Scientist: An aspartate lies among leucines and phenylalanines on a helix of our target, an acyl-CoA thioesterase from Alphaproteobacteria. A 67-residue minibinder lays its strands across that site.

The target sequence is: MDLTATQAQATGQEITLRTIAMPEDTNPAGDIFGGWLLSQMDLAAFARSSEFCGHRTVTAAVREMTFRKPVKVGDTVLIHTSIVKTGRTSMTLQVEAWRRHRQTAPEKVTEGIFIMVAVDDDGQPRPLNLREAAAAESV

The starting binder is: MTYTEEELEAMARALGARIIKGPLSGVIIIDFLRIDPDDGKLYEYILFFVKDPDGRYRLVAKIVKEQ

Folding the sequences together gives this model.
């Protein structure tokens, strides 16, 4: 198996979290709080990065956040993630939040870059070791 | 400048903010609304904190959006 091909398949954009915006998450105007949406994006970044590298990950930075459109109560929220770059201990994720209201076409409402870092049991950055994991699967 | 989790909780109470914790990824989000006295408009402030290896939190993003 080609290590590069395996990594490319595991890094592609996918729906990582699907949820429904609830009334308790709204401001007085009925729009969903941006902090709630950001927390869902962060949870998706954690899930995708930890699955990708096989280790616990932490958020090190969030960049280039753009809030395009509001989310309303009852919207389905779809969080898409892709891994766009990896370093020795880090993964750079493009994270997008999309809303779907009933049968309408989904619309991107928010996006940002999440820098996730693999950590050991003491919370210290550790190497991803992607090559070792792929090599262990090779015969 | 870093904060303990208790200091962030006190900050959120002082601001009348929502506090949202993502303990798996080591994140705390503080989210509050304010009317800007200069333009009279309602803004949402989102403070995104990440946990350092020493267990203290550091601000990494401040997002301000008009409602």
């Amino acid at each position: 198996m080609d290590l590069t091909a395996t990594q490319a398949q595991a890094t592609g954009q996918e729906i990582t979290l699907r949820t429904i915006a609830m009334p308790e998450d709204t401001n007085p105007a009925g729009d969903i709080f941006g902090g709630w949406l950001l927390s869902q994006m962060d949870l998706a970044a954690f899930a995708r990065s930890s699955e990708f590298c096989g280790h616990r990950t932490v958020t090190a930075a969030v960049r280039e956040m753009t809030f395009r459109k509001p989310v309303k109560v009852g919207d389905t929220v779809l969080i898409h993630t892709s891994i766009v770059k990896t370093g020795r201990t880090s993964m750079t994720l493009q994270v997008e939040a999309w809303r779907r209201h009933r049968q309408t076409a989904p619309e991107k409402v928010t996006e940002g870059i999440f820098i996730m870092v693999a950590v050991d049991d003491d919370g210290q950055p550790r190497p991803l070791n992607l090559r070792e994991a792929a090599a262990a699967e090779s015969v | 400048m870093t904060y303990t989790e208790e200091e962030l909780e006190a900050m959120a109470r002082a601001l009348g903010a929502r506090i949202i914790k993502g303990p798996l990824s080591g994140v705390i989000i503080i989210d509050f609304l304010r009317i800007d006295p200069d333009d009279g408009k309602l803004y949402e402030y989102i403070l995104f904190f990440v946990k350092d290896p020493d267990g203290r939190y550091r601000l990494v993003a401040k997002i301000v959006k008009e409602q």

Colleague: Structures and outcomes here are computed rather than measured, with each substitution's effect inferred from how the predicted interface rates. Each trial starts from the best design so far, the template, and is compared with it.

Scientist: What does valine 50 to asparagine do, on the binder's third strand?

Colleague: It comes out behind in the prediction. Valine packs against the target's Thr59 and Ala60, while asparagine instead hydrogen-bonds to the Thr59 backbone. That bond apparently doesn't repay the lost packing.

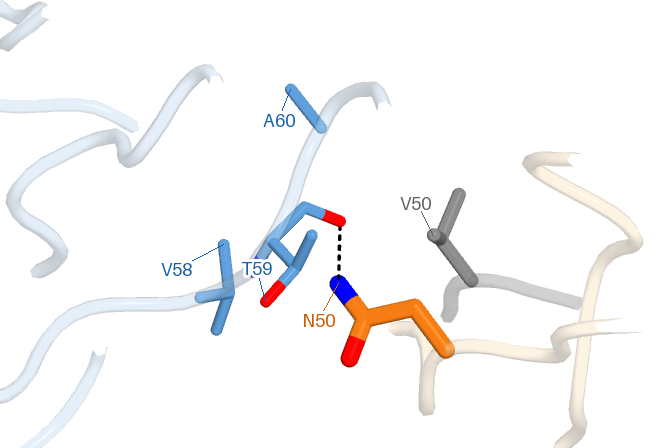
Valine 50 to asparagine, with the old side chain gray, the new one orange, and target Val58, Thr59 and Ala60 blue. Dashes in these pictures mark polar contacts in a single prediction; the discussion ignores those that don't recur across predictions.

Scientist: And leucine 24 to glutamine, in a loop, with phenylalanine 48 to leucine on the third strand?

Colleague: They score about level, so the template stays. Gln24 keeps the contact with target Phe46 and bonds to Asp42, while binder Ser25 loses both. Phe48 spans target Leu38, Asp42, Thr59, Val62 and Phe114; leucine reaches only Leu38. New packing elsewhere may compensate.

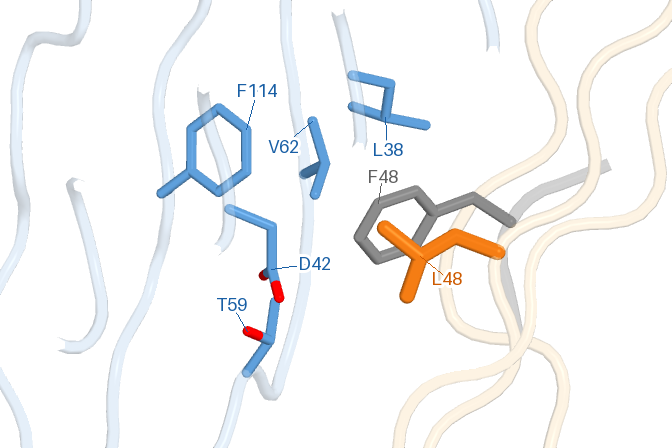
Phenylalanine 48 to leucine, with target Leu38, Asp42, Thr59, Val62 and Phe114.

Scientist: What about serine 25 to glycine in that loop, plus leucine 33 to valine on the second strand?

Colleague: The pair is computed to be unfavorable. Ser25 hydrogen-bonds to target Asp42, rests against Phe46 and pairs backbone to backbone with Thr59. Glycine holds none of these, perhaps because it loosens the loop. Binder Leu33 has only glancing contacts to lose, so I suspect the glycine.

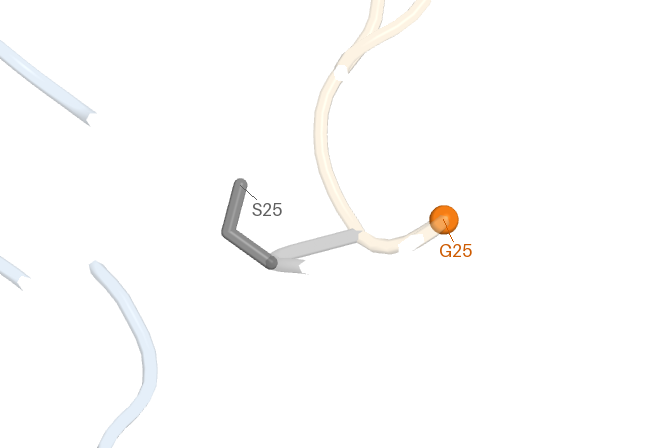
Serine 25 to glycine, with the old binder laid onto the new pose and no target residue near enough to draw.

Scientist: Suppose we combine aspartate 31 to tryptophan, arginine 58 to lysine and lysine 65 to phenylalanine?

Colleague: The prediction is essentially unchanged, and none is kept. On the second strand, Trp31 trades a bond to the target's Gly35 backbone for contact with Trp36. On the fourth, Phe65 touches target Gly34 as well as Phe67, and Lys58 loses a faint contact with Ala60. Gains and losses may cancel.

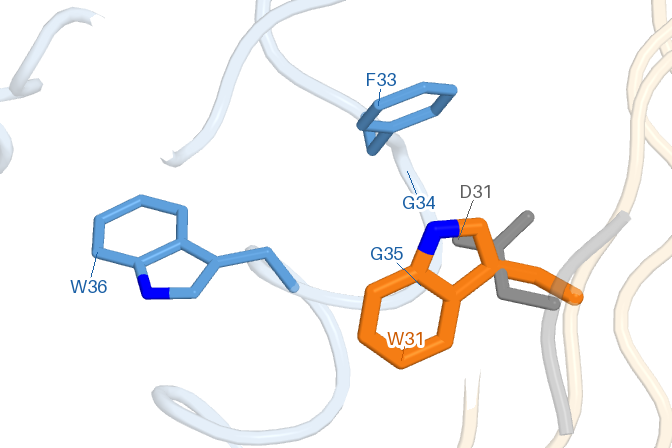
Aspartate 31 to tryptophan, beside target Phe33, Gly34, Gly35 and Trp36.

Scientist: How about arginine 18 to lysine on the first strand, with valine 27 to aspartate on the second?

Colleague: That scores below the template. Lys18 preserves arginine's contacts with target Glu24 and Phe33. Val27, however, lies against target Asp42 and Thr59, and aspartate replaces that packing with a negative charge beside Asp42. Repulsion is the likely cost.

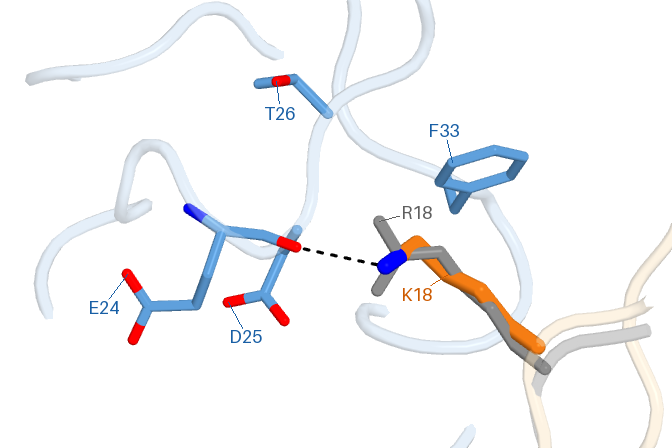
Arginine 18 to lysine, with target Glu24, Asp25, Thr26 and Phe33.

Scientist: What happens with isoleucine 20 to valine, valine 27 to serine and aspartate 31 to valine?

Colleague: They come out far behind in the prediction. The original residues cover target Phe33, Gly35, Asp42 and Thr59. The variant can't be placed reliably, so there are no new contacts to interpret and no single substitution to blame.

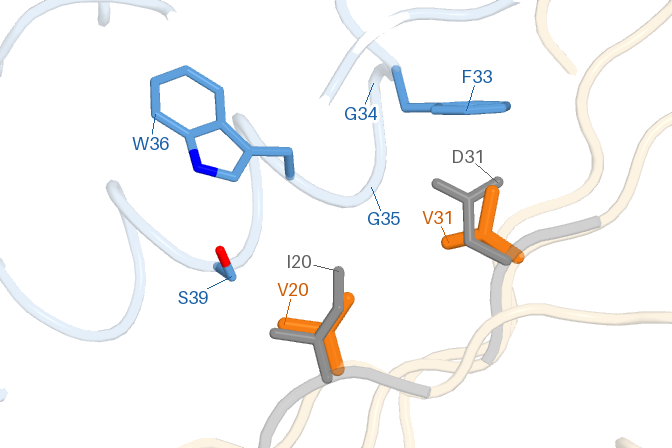
Aspartate 31 to valine and isoleucine 20 to valine, with target Phe33, Gly35, Trp36 and Ser39.

Scientist: And leucine 33 to arginine with phenylalanine 48 to methionine?

Colleague: They're computed to be about neutral, and the template stands. Arg33, like leucine, only grazes the target. Met48 retains target Leu38, Asp42 and Thr59 but loses Val62 and Phe114. With some packing gained elsewhere, a nonaromatic hydrophobic residue again seems tolerable here.

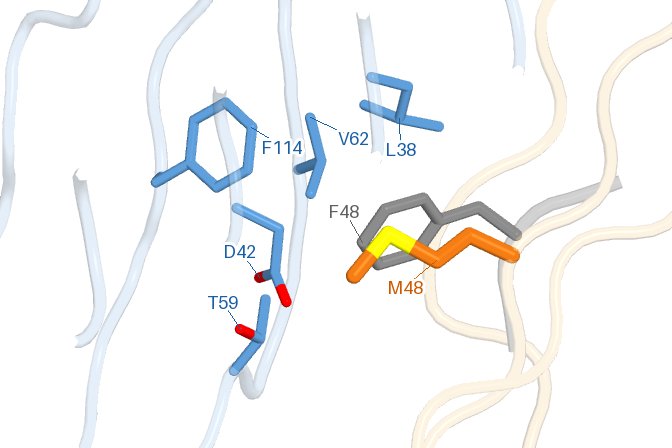
Phenylalanine 48 to methionine, among target Leu38, Asp42, Thr59, Val62 and Phe114.

Scientist: What does glycine 22 to arginine do, on the first strand?

Colleague: It scores above the template and is carried forward. Glycine makes no lasting contact, whereas arginine lies against target Ser39 and hydrogen-bonds to its side chain and backbone. Its length and hydrogen-bond donors probably let it use oxygens that glycine can't reach.

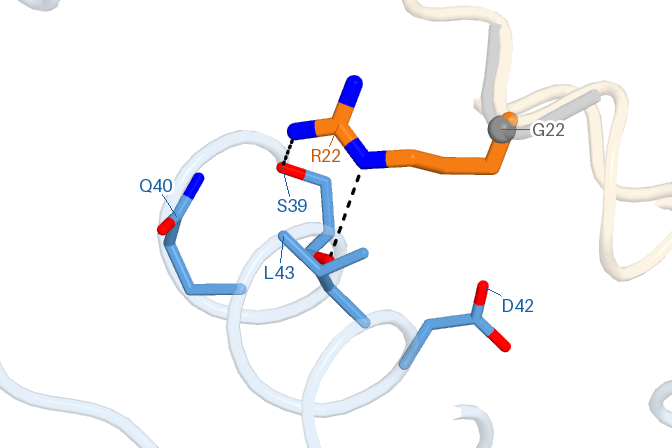
Glycine 22 to arginine, with target Ser39, Gln40, Asp42 and Leu43.

Scientist: And valine 27 to phenylalanine?

Colleague: That is computed to be strongly unfavorable. The ring keeps target Asp42 but exchanges Thr59 for Ser39. Binder Arg22 loses its bonds to Ser39, and binder Ser25 its bond to Asp42, which suggests the ring crowds its neighbors.

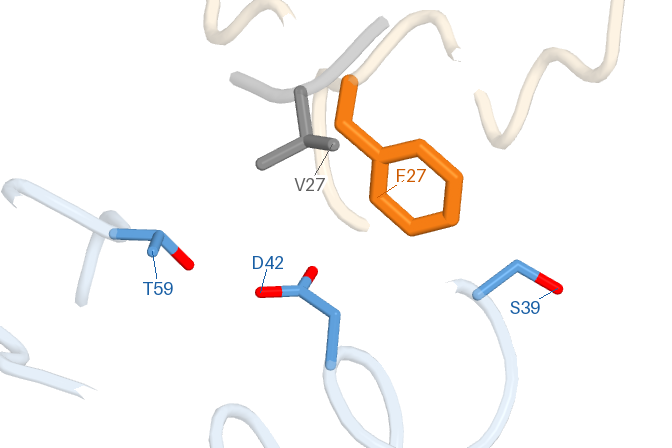
Valine 27 to phenylalanine, beside target Ser39, Asp42 and Thr59.

Scientist: How does isoleucine 46 to aspartate fare, on the third strand?

Colleague: It scores far below the template. Isoleucine covers target Gly34, Gly35, Leu38 and Phe67. Aspartate bonds to the Gly35 backbone but packs only against Leu38, and binder Arg18 loses its polar links to target Glu24 and Asp25. Burying a charge on this greasy patch probably costs more than the bond returns.

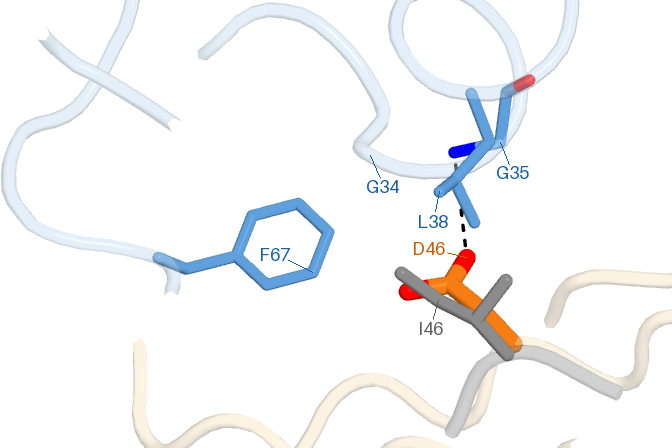
Isoleucine 46 to aspartate, with target Gly34, Gly35, Leu38 and Phe67.

Scientist: What if arginine 18 to lysine comes with alanine 61 to leucine, on the fourth strand?

Colleague: The pair comes out ahead in the prediction, and both join the template. Alanine hardly reaches target Val62, while leucine settles against Val62 and Met65. Lys18 keeps target Phe33 but gives up the Glu24 bond and Asp25 salt bridge. Added hydrophobic contact is a plausible explanation, though the trial doesn't separate the substitutions.

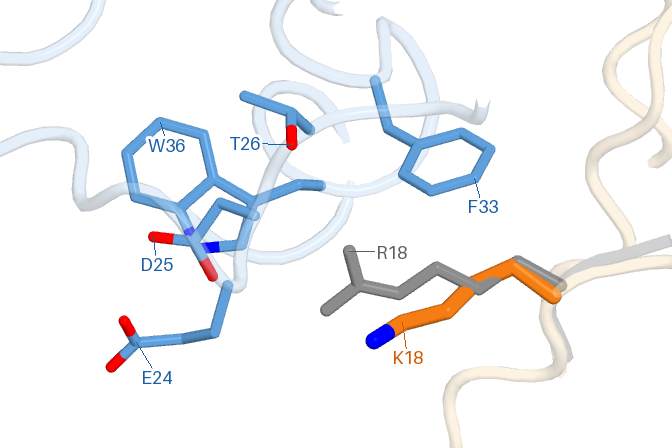
Arginine 18 to lysine, near target Glu24, Asp25, Phe33 and Trp36.

Scientist: And arginine 22 to lysine with valine 27 to alanine?

Colleague: They score roughly even, and neither is adopted. Lys22 still touches target Ser39 and bonds to its backbone, losing the side-chain bond. Ala27 leaves target Thr59 and just brushes Asp42. Position 27 seems to accept a smaller nonpolar residue more readily than bulk or negative charge.

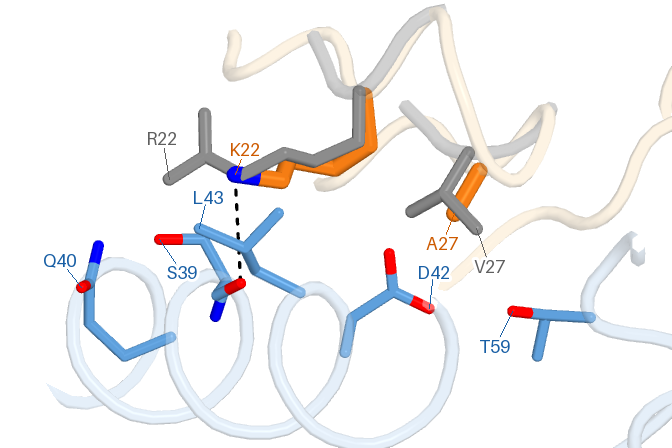
Arginine 22 to lysine and valine 27 to alanine, with target Ser39, Asp42 and Thr59.

Scientist: What about serine 25 to valine and leucine 33 to aspartate?

Colleague: In the prediction they fall far behind. Val25 keeps target Phe46 but loses the bonds to Asp42 and Thr59, and binder Arg22 loosens its hold on Ser39. Asp33 only skims target Asn27, where leucine packs. A branched residue at 25 may distort the loop, although the new charge could contribute.

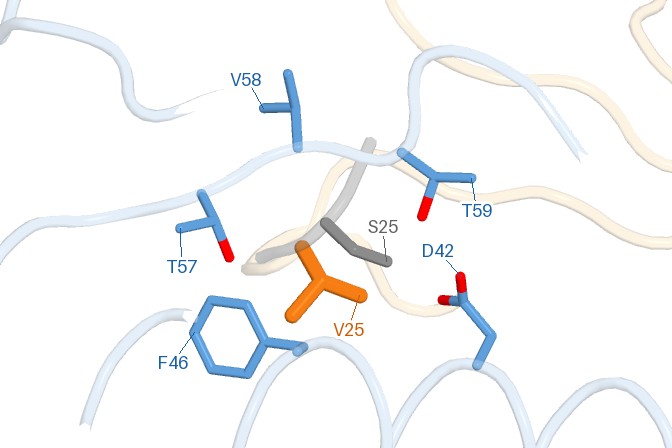
Serine 25 to valine, with target Asp42, Phe46 and Thr59.

Scientist: How do aspartate 31 to glutamate and glutamate 44 to methionine compare?

Colleague: Together they're computed to be unfavorable. Glu31 keeps aspartate's contacts and adds a bond to the target's Gly34 backbone. Met44, on the third strand, trades its own Gly34 bond for packing against Phe33. Contacts with target Ser39, Asn27 and Phe67 slip elsewhere, but the cause isn't clear.

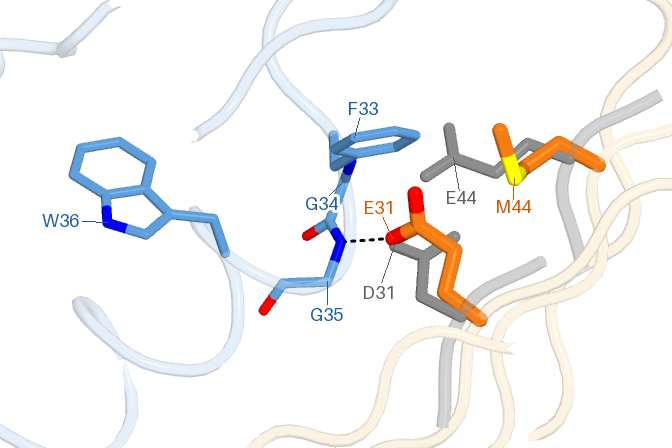
Aspartate 31 to glutamate and glutamate 44 to methionine, beside target Phe33, Gly34, Gly35 and Trp36.

Scientist: And leucine 33 to valine by itself?

Colleague: It scores about the same, so leucine stays. Valine keeps target Asn27 and adds Pro28. Although the template has changed, this supports glycine 25 as the trouble in the earlier pairing.

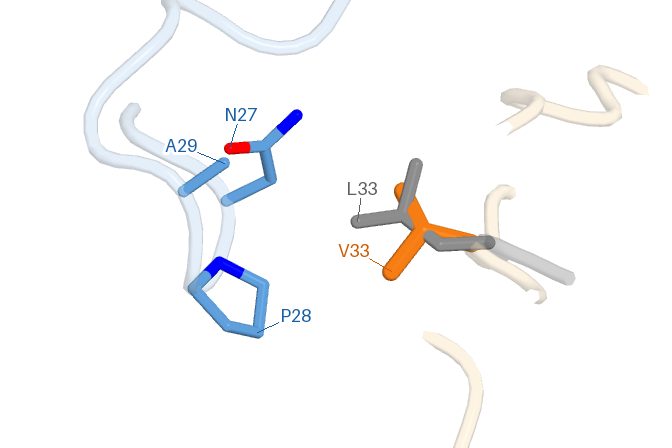
Leucine 33 to valine, with target Asn27, Pro28 and Ala29.

Scientist: What comes of methionine 1 to proline, proline 53 to leucine and lysine 65 to arginine?

Colleague: The combination is computed to be favorable and becomes the template. Position 1 has no stable target contact either way. In a loop, Leu53 packs against target Gln124, which proline only grazes, and Arg65 lies on target Phe67 as lysine does. The added loop packing may help, but no substitution is isolated.

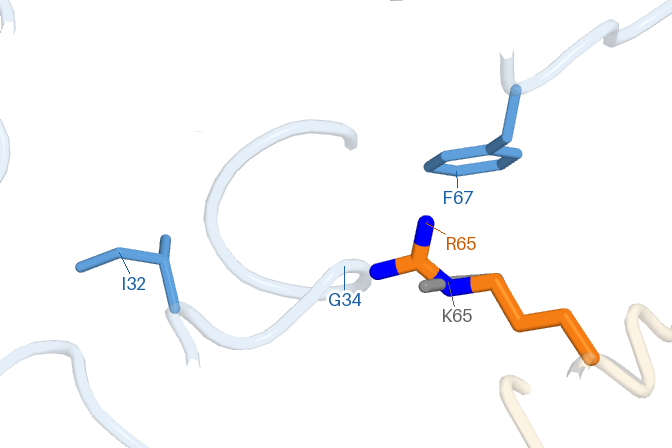
Lysine 65 to arginine, with target Ile32, Gly34 and Phe67.

Scientist: And leucine 24 to glutamine alone?

Colleague: It comes out level in the prediction and isn't kept. Both residues rest on target Phe46 and make a backbone hydrogen bond with Arg56, so glutamine apparently does the same job.

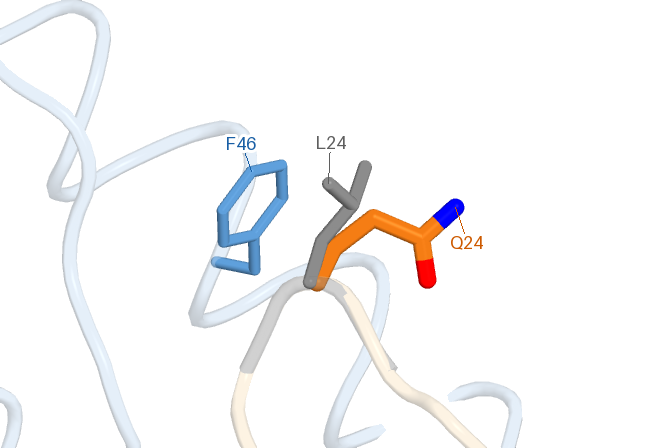
Leucine 24 to glutamine, beside target Phe46.

Scientist: Which design is best overall?

Colleague: It is this one: PTYTEEELEAMARALGAKIIKRPLSGVIIIDFLRIDPDDGKLYEYILFFVKDLDGRYRLVLKIVREQ

It carries methionine 1 to proline, arginine 18 to lysine, glycine 22 to arginine, proline 53 to leucine, alanine 61 to leucine and lysine 65 to arginine. It scores far above the start, with a confidently predicted interface.

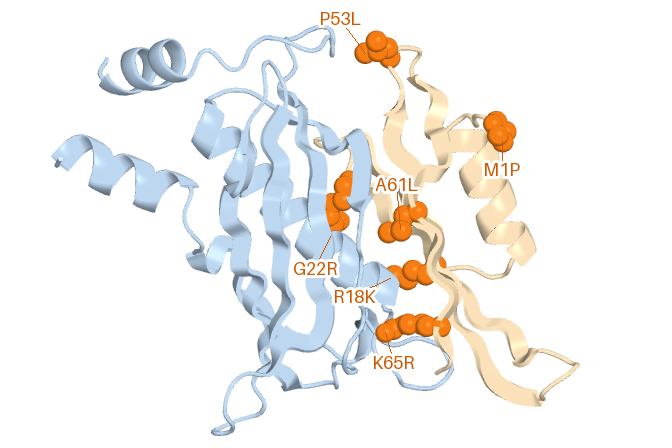
The final complex, with the target pale blue, the binder pale orange and side chains that differ from the start as orange spheres.

Scientist: So what does this target want from a binder?

Colleague: The predictions favor a hydrophobic sheet face bordered by hydrogen bonds. On the binder, that means Ile46 by target Gly34, Val50 on Thr59, and a sizable nonpolar residue at 48 over Leu38. Binder Leu61 and Leu53 extend the packing, though each is favorable only as part of a combination.

For polar contacts, they favor a long donor at binder position 22, arginine or perhaps lysine, reaching target Ser39. They also favor serine at 25, whose backbone pairing with target Thr59 may matter most, since its Asp42 bond disappears in some level trials. Binder Asp31 and Glu44 bond to the backbone at target Gly35 and Gly34, while binder positions 24 and 33 allow some variety.

Keep binder position 27 small and nonpolar, with neither a ring nor a negative charge facing target Asp42. The predictions also argue against glycine or valine at 25, and against trading the packing at 46 or 50 for a hydrogen bond.